A tryptophan on a strand of the target, an acyltransferase from the Enterobacter cloacae complex, offers its broad ring amid hydrophobic side chains and asparagine-rich loops. The binder is a nanobody, with both chains numbered sequentially. All structures and binding effects here are computed and would need confirming by experiment.

Target sequence: MLIKAFHKFGQILNTTIYKVLFKRLYVNPIKSHFFGVLTIEKEGEVVIEDLFRARRGMCINCKGGKIKIGKSVFFNNNVSINCQQSVSIGDNVLIGESVKIYDHDHDYRKGNIEKRDSFICSPVNIGHNVWIGSNVLILRGVTIGDNCIISAGSIVTKSIPSNNILIQKHISEYKEIKIL

Starting nanobody: DVQLVESGGGSVQAGGSLRLSCAASGKTSDIFLVGWFRQAPGKEREGVAAGFVGFGNTYYADSVKGRFTVSLDNAENTVYLQMNSLKPEDTALYYCAATADMDALPFFAESYDYWGQGTQVTVSS

Predicted complex (target, then binder):
Amino acid sequence: MLIKAFHKFGQILNTTIYKVLFKRLYVNPIKSHFFGVLTIEKEGEVVIEDLFRARRGMCINCKGGKIKIGKSVFFNNNVSINCQQSVSIGDNVLIGESVKIYDHDHDYRKGNIEKRDSFICSPVNIGHNVWIGSNVLILRGVTIGDNCIISAGSIVTKSIPSNNILIQKHISEYKEIKIL
Amino acid sequence: DVQLVESGGGSVQAGGSLRLSCAASGKTSDIFLVGWFRQAPGKEREGVAAGFVGFGNTYYADSVKGRFTVSLDNAENTVYLQMNSLKPEDTALYYCAATADMDALPFFAESYDYWGQGTQVTVSS
Repeated sequence: MLIKAFHKFGQILNTTIYKVLFKRLYVNPIKSHFFGVLTIEKEGEVVIEDLFRARRGMCINCKGGKIKIGKSVFFNNNVSINCQQSVSIGDNVLIGESVKIYDHDHDYRKGNIEKRDSFICSPVNIGHNVWIGSNVLILRGVTIGDNCIISAGSIVTKSIPSNNILIQKHISEYKEIKIL
Repeated sequence: DVQLVESGGGSVQAGGSLRLSCAASGKTSDIFLVGWFRQAPGKEREGVAAGFVGFGNTYYADSVKGRFTVSLDNAENTVYLQMNSLKPEDTALYYCAATADMDALPFFAESYDYWGQGTQVTVSS
């Protein structure tokens, strides 16, 4: 009881400090609070609706663009969002441990050293009532429809229609190492 | 160390309603996911509905969406399945299942650690 109340108060304080540090962070710290790291750079914006909770190690990096998190969203341990253009999460979303979300990728075309910090961005949209298993990687341009379930360990590179369960099967190839 | 007991099954005419209950006992504090499964004669067990304990997320098989509702009563350690607009194809033995595995898949029986003995639902034409 007392330890849980102390933890909640600490999260409210931490969230309030971030709200003071970042003018483009829109959150009600009484209703939505967290520990962890939040950064907003450039003209970035982060909106967090009510009833947001996160366990340890949350990392929200908004390096431009907009992050929107709907109502009743839960992040398990070590969830990160890495946004340069747009990441949207709907209502009633449960995100498993060590999930990573990217709305961008490096522009890695060869022969252009001057653009090593250039990025290709495409919005990520996660619908309502979505459950994302542990160690899922969500890449740029993905839309996950409403009521989806993403099995643990998935690498999501393509959009998923509403009301689906993603189960990825992995194929392994073994080649013997020749000596000599 | 978790025991599940289903009740509320029976016979009903098509279009009728039934409410199944699943009472949980033992070391229930770690249960993260509860689900309802059914098995018709000659068919494989299939997932019907599921809910995350402490969260509002619920999931339903396409065949029962809009007709079935899962709910949890944490004070009574009881899970309910409200079944409305019942069809003959809903006839099956209904099982309650639970697990503490945070990565369990709601509709996949192999993800669940604890199972009830089942309650029969029969829907007549």

That tryptophan is target W131, initially contacted by nanobody F52 and Y59 in CDR2 and P106 in CDR3. Each nanobody mutant is built on and compared with the reference, the best design so far.

What happens when F55H and F108V are combined? F55 in CDR2 rests against target F74 and L94, and F108 in CDR3 against target I167.

Result: The pair is predicted to be strongly deleterious and is dropped. No reliable pose emerges. Lost hydrophobic packing is a plausible cause, but neither mutation can be blamed alone.

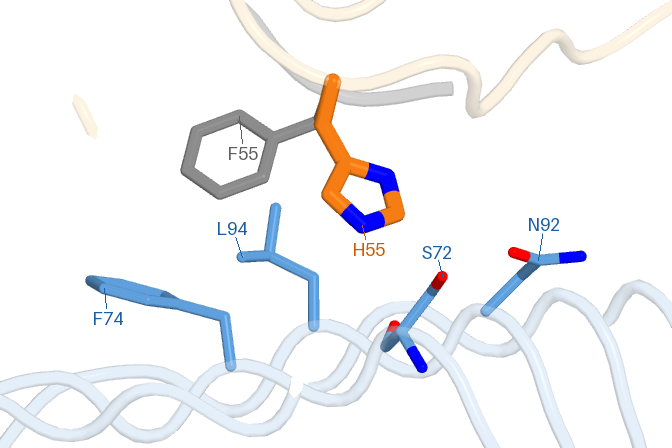
F55H is laid onto the earlier pose, with the old side chain gray, the new one orange, and target S72, F74, N92 and L94 blue. Throughout, dashed lines are the polar contacts of just the one model drawn; a bond that most other predictions lack is treated as absent in the text.

What does T58N do in CDR2, where the threonine's backbone hydrogen-bonds to target N129?

Result: The modelled interaction gets weaker, so T58 stays. The mutant cannot be placed with confidence. Threonine's branched side chain may help hold the backbone in its bonding position.

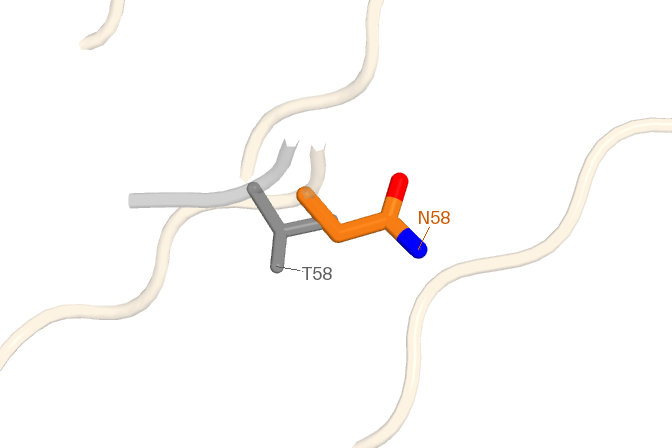
T58N is shown with no target residue near enough to draw.

How does L105I fare in CDR3, where leucine lies against target S151 and I167?

Result: It is computed to be unfavorable, and the reference stands. The pose is uncertain, though branching closer to the backbone may fit this surface less well.

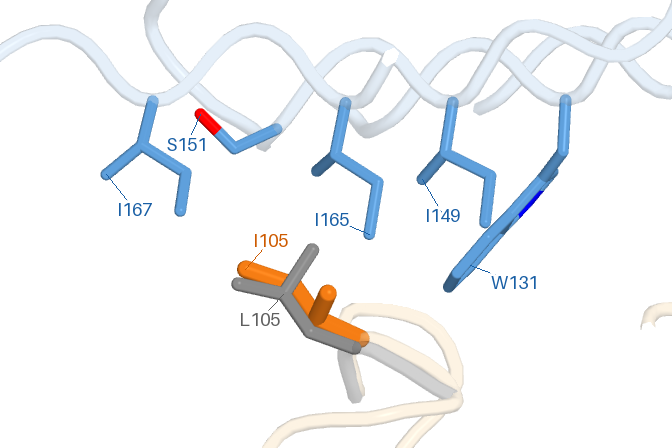
L105I appears with target W131, I149, S151, I165 and I167.

What follows from G56R, at a CDR2 glycine with no consistent target contact?

Result: The mutation is predicted to boost binding and joins the reference. Arginine only grazes target L51 and N92, so the contacts do not readily explain the gain.

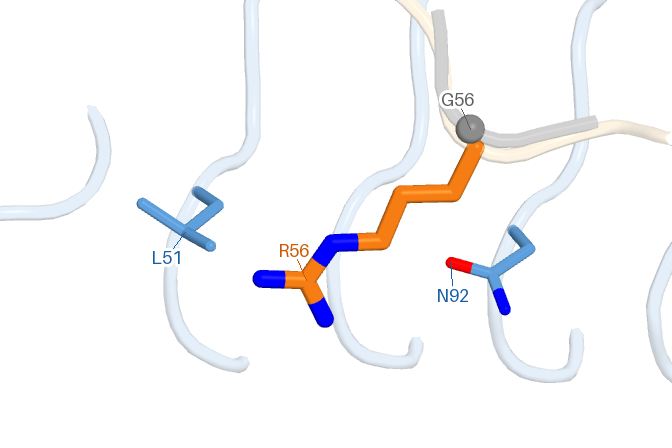
G56R is drawn beside target L51 and N92.

What about L33V together with M102E? L33 in CDR1 has no regular partner, while M102 in CDR3 brushes target R55, N76 and W131.

Result: The pair is predicted to be beneficial, and both are kept. E102 forms a salt bridge with target R55 and a hydrogen bond with N76, while V33 makes no lasting contact. Framework K65 also recovers its initial hydrogen bond to target N163. Charge pairing is the likeliest explanation, although the two mutations are not tested separately.

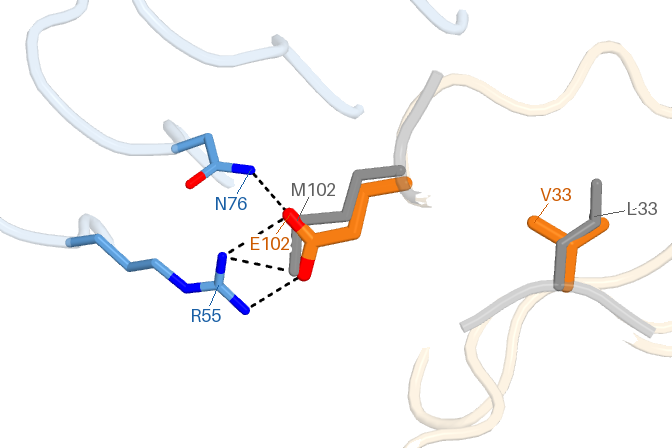
M102E and L33V are shown with target R55 and N76.

How does Y59F affect CDR2? The tyrosine hydrogen-bonds to the backbone of target N129 and W131 and sits against N129, N147 and I149.

Result: The modelled interaction gets stronger, and F59 is carried forward. The ring keeps its packing partners and adds target W131. The hydroxyl's bonds may not have repaid the cost of removing it from water.

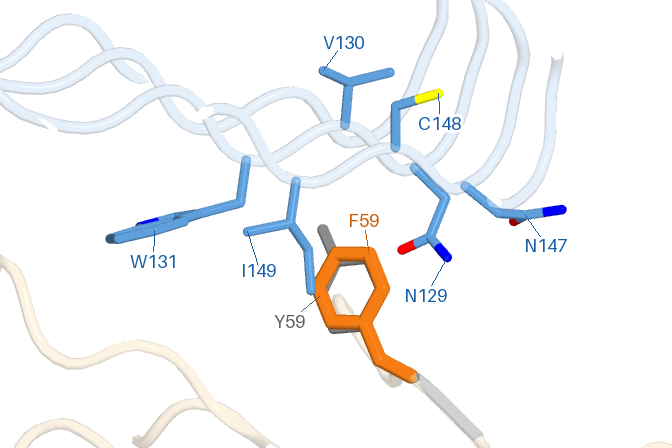
Y59F appears among target N129, W131, N147 and I149.

What does F52Y do to the CDR2 ring that leans on target L94 and W131?

Result: It is predicted to diminish binding sharply, so F52 stays. Tyrosine keeps both contacts, reaches target F74 and hydrogen-bonds to N76, but the nanobody shifts. Its F55 leaves target F74 and L94, and its R56 approaches the like-charged target R53. Accommodating the hydroxyl seems to disrupt neighboring contacts.

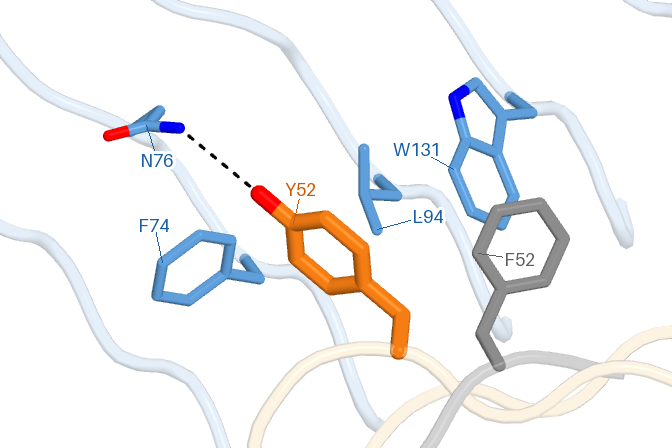
F52Y is drawn with target F74, N76, L94 and W131.

What comes of D103I in CDR3? The aspartate hydrogen-bonds to the backbone and side chain of target S134 and touches A152.

Result: The mutant is computed to be highly unfavorable and is discarded. It has no dependable pose. Isoleucine's side chain cannot form hydrogen bonds, which probably costs the loop an anchor.

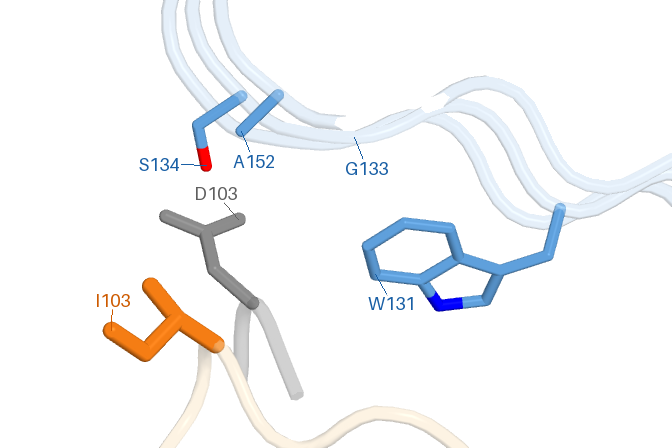
D103I is shown near target W131, G133, S134 and A152.

How does T58N behave in the present reference, where the T58 backbone still bonds to target N129?

Result: The modelled interaction gets much weaker, and threonine is retained. The pose moves, the N58 backbone bonds to target N92 instead, and nanobody F59 loses target N147 and I149. This again suggests that threonine keeps CDR2 aligned.

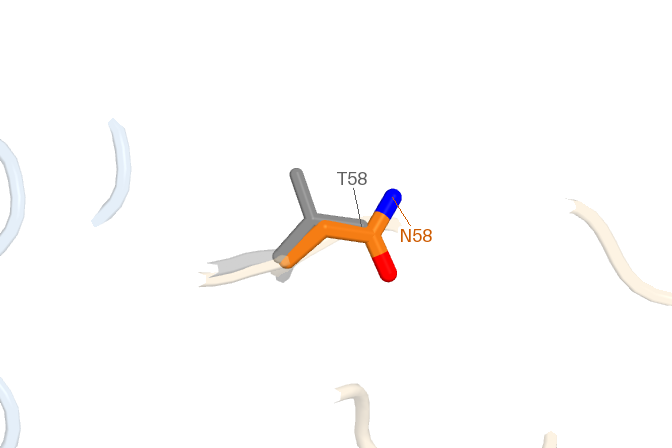
T58N is shown with the old binder laid onto the new pose and no target residue within drawing range.

What is the effect of F55L, at the CDR2 ring covering target F74 and L94?

Result: It is predicted to be roughly neutral, and the reference keeps F55. Leucine contacts only target F74. Elsewhere, nanobody V33 meets target W131 and R56 meets target L51, while T58 loses its bond to target N129. Such gains and losses may cancel.

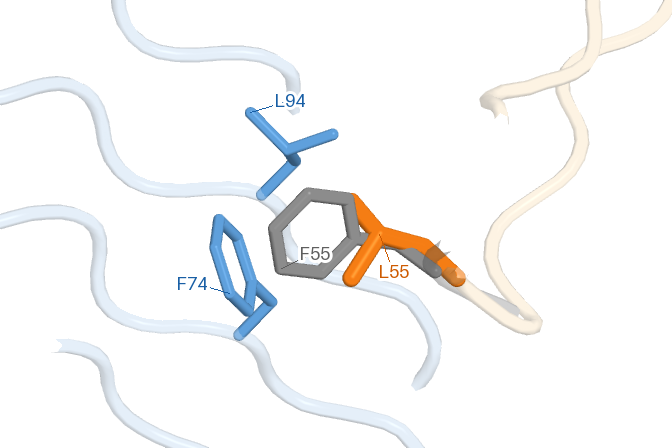
F55L appears with target F74 and L94, the old binder laid onto the new pose.

How does F52V fare, replacing the CDR2 phenylalanine against target L94 and W131?

Result: It is computed to be favorable and enters the reference. Valine holds both contacts, nanobody F32 and V33 in CDR1 settle against target W131, and L105 regains target I167. A smaller hydrophobic side chain may let neighboring loops close around the tryptophan.

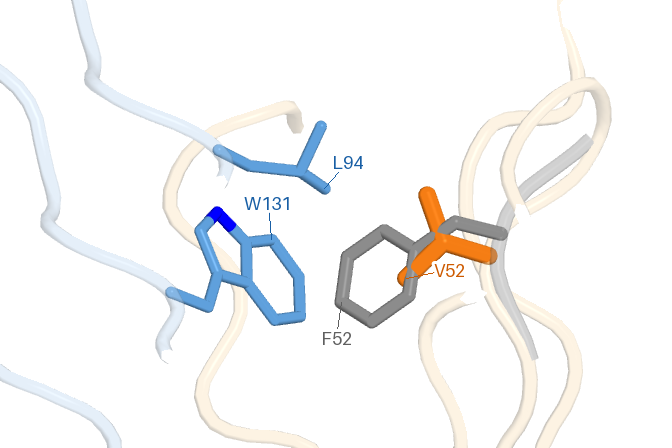
F52V is drawn beside target L94 and W131.

What happens with R56W in CDR2, where the arginine's backbone now hydrogen-bonds to target N92?

Result: The mutation is predicted to diminish binding, so R56 remains. Tryptophan lies against target L51 and R53, but nanobody F55 and N57 both lose target L94. The bulky ring may draw CDR2 away from more useful packing.

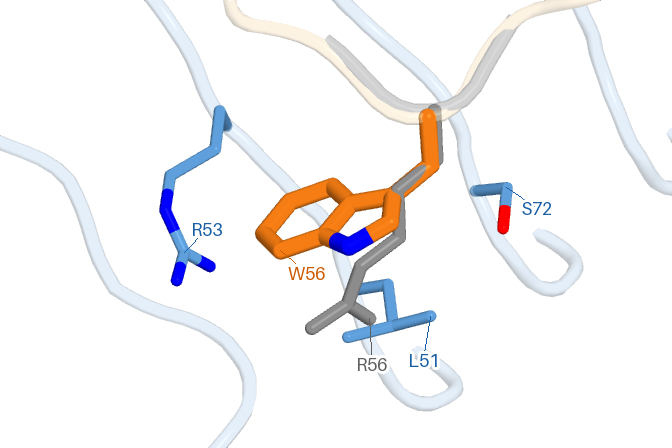
R56W appears with target L51, R53 and S72, the old binder laid onto the new pose.

What does D103T change in CDR3, where aspartate hydrogen-bonds to target S134 and nestles against it and A152?

Result: It is predicted to be deleterious and is not kept. Threonine finds no stable contact, and nanobody N57 loses target L94. Polarity alone seems insufficient: the bonds to target S134 probably need the carboxylate's reach and geometry.

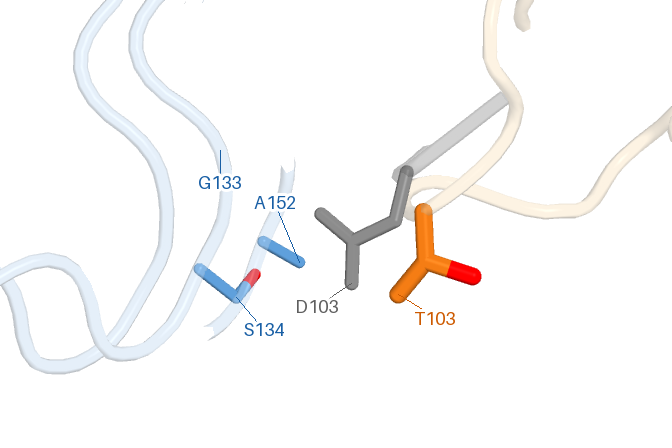
D103T is shown with target G133, S134 and A152.

What do V52Q and F108S do together? V52 in CDR2 touches target L94 and W131, and F108 in CDR3 touches target I167.

Result: The modelled interaction gets far weaker, and neither is adopted. Q52 retains only target L94, S108 has no steady partner, and the pose shifts, breaking the bonds from nanobody R56 and N57 to target N92. Polar side chains likely suit these hydrophobic spots poorly, though their separate effects are unknown.

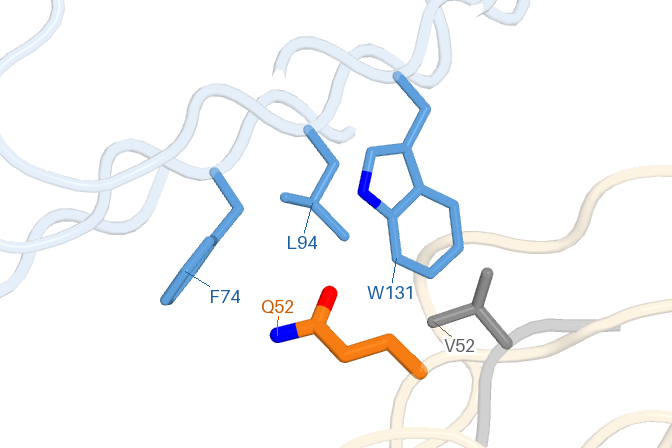
V52Q is drawn with target F74, L94 and W131.

What follows from A104M, at a CDR3 alanine that just skims target W131?

Result: The mutant is computed to be unfavorable, leaving the reference unchanged. Methionine does pack against target W131, so the contacts leave the loss unexplained.

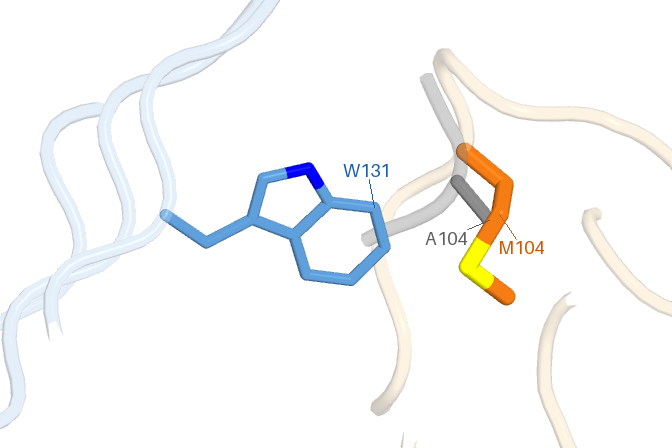
A104M is shown beside target W131.

The best design overall carries L33V, F52V, G56R, Y59F and M102E. It is predicted to bind far better than the starting nanobody, with a confidently modelled interface.

Final nanobody: DVQLVESGGGSVQAGGSLRLSCAASGKTSDIFVVGWFRQAPGKEREGVAAGVVGFRNTFYADSVKGRFTVSLDNAENTVYLQMNSLKPEDTALYYCAATADEDALPFFAESYDYWGQGTQVTVSS

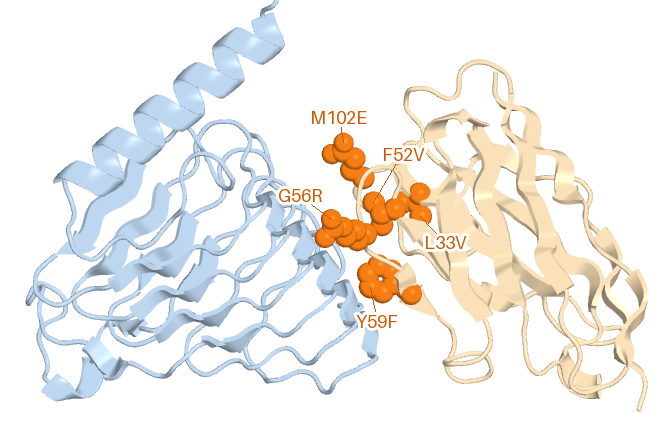
The final complex shows the target in pale blue and the binder in pale orange, with side chains that differ from the start as orange spheres.

What does this target want from a binder?

The predictions favor a hydrophobic collar around target W131, formed by nanobody F32, V33, V52, F59 and P106, with a compact side chain at 52 and a ring without a hydroxyl at 59. Alongside it, phenylalanine or leucine at 55 covers target F74, while L105 and F108 cover target I167.

At the polar edges, they favor aspartate at 103 for target S134 and probably glutamate at 102 for target R55 and N76. Nanobody R56, N57 and T58 supply hydrogen bonds along target N92 and N129, and K65 reaches target N163.

They disfavor tyrosine at 52, tryptophan at 56, asparagine at 58, isoleucine or threonine at 103, methionine at 104 and isoleucine at 105, as well as the pairs F55H with F108V and V52Q with F108S. In these models, added contacts offer no assurance of stronger binding, especially when they displace CDR2.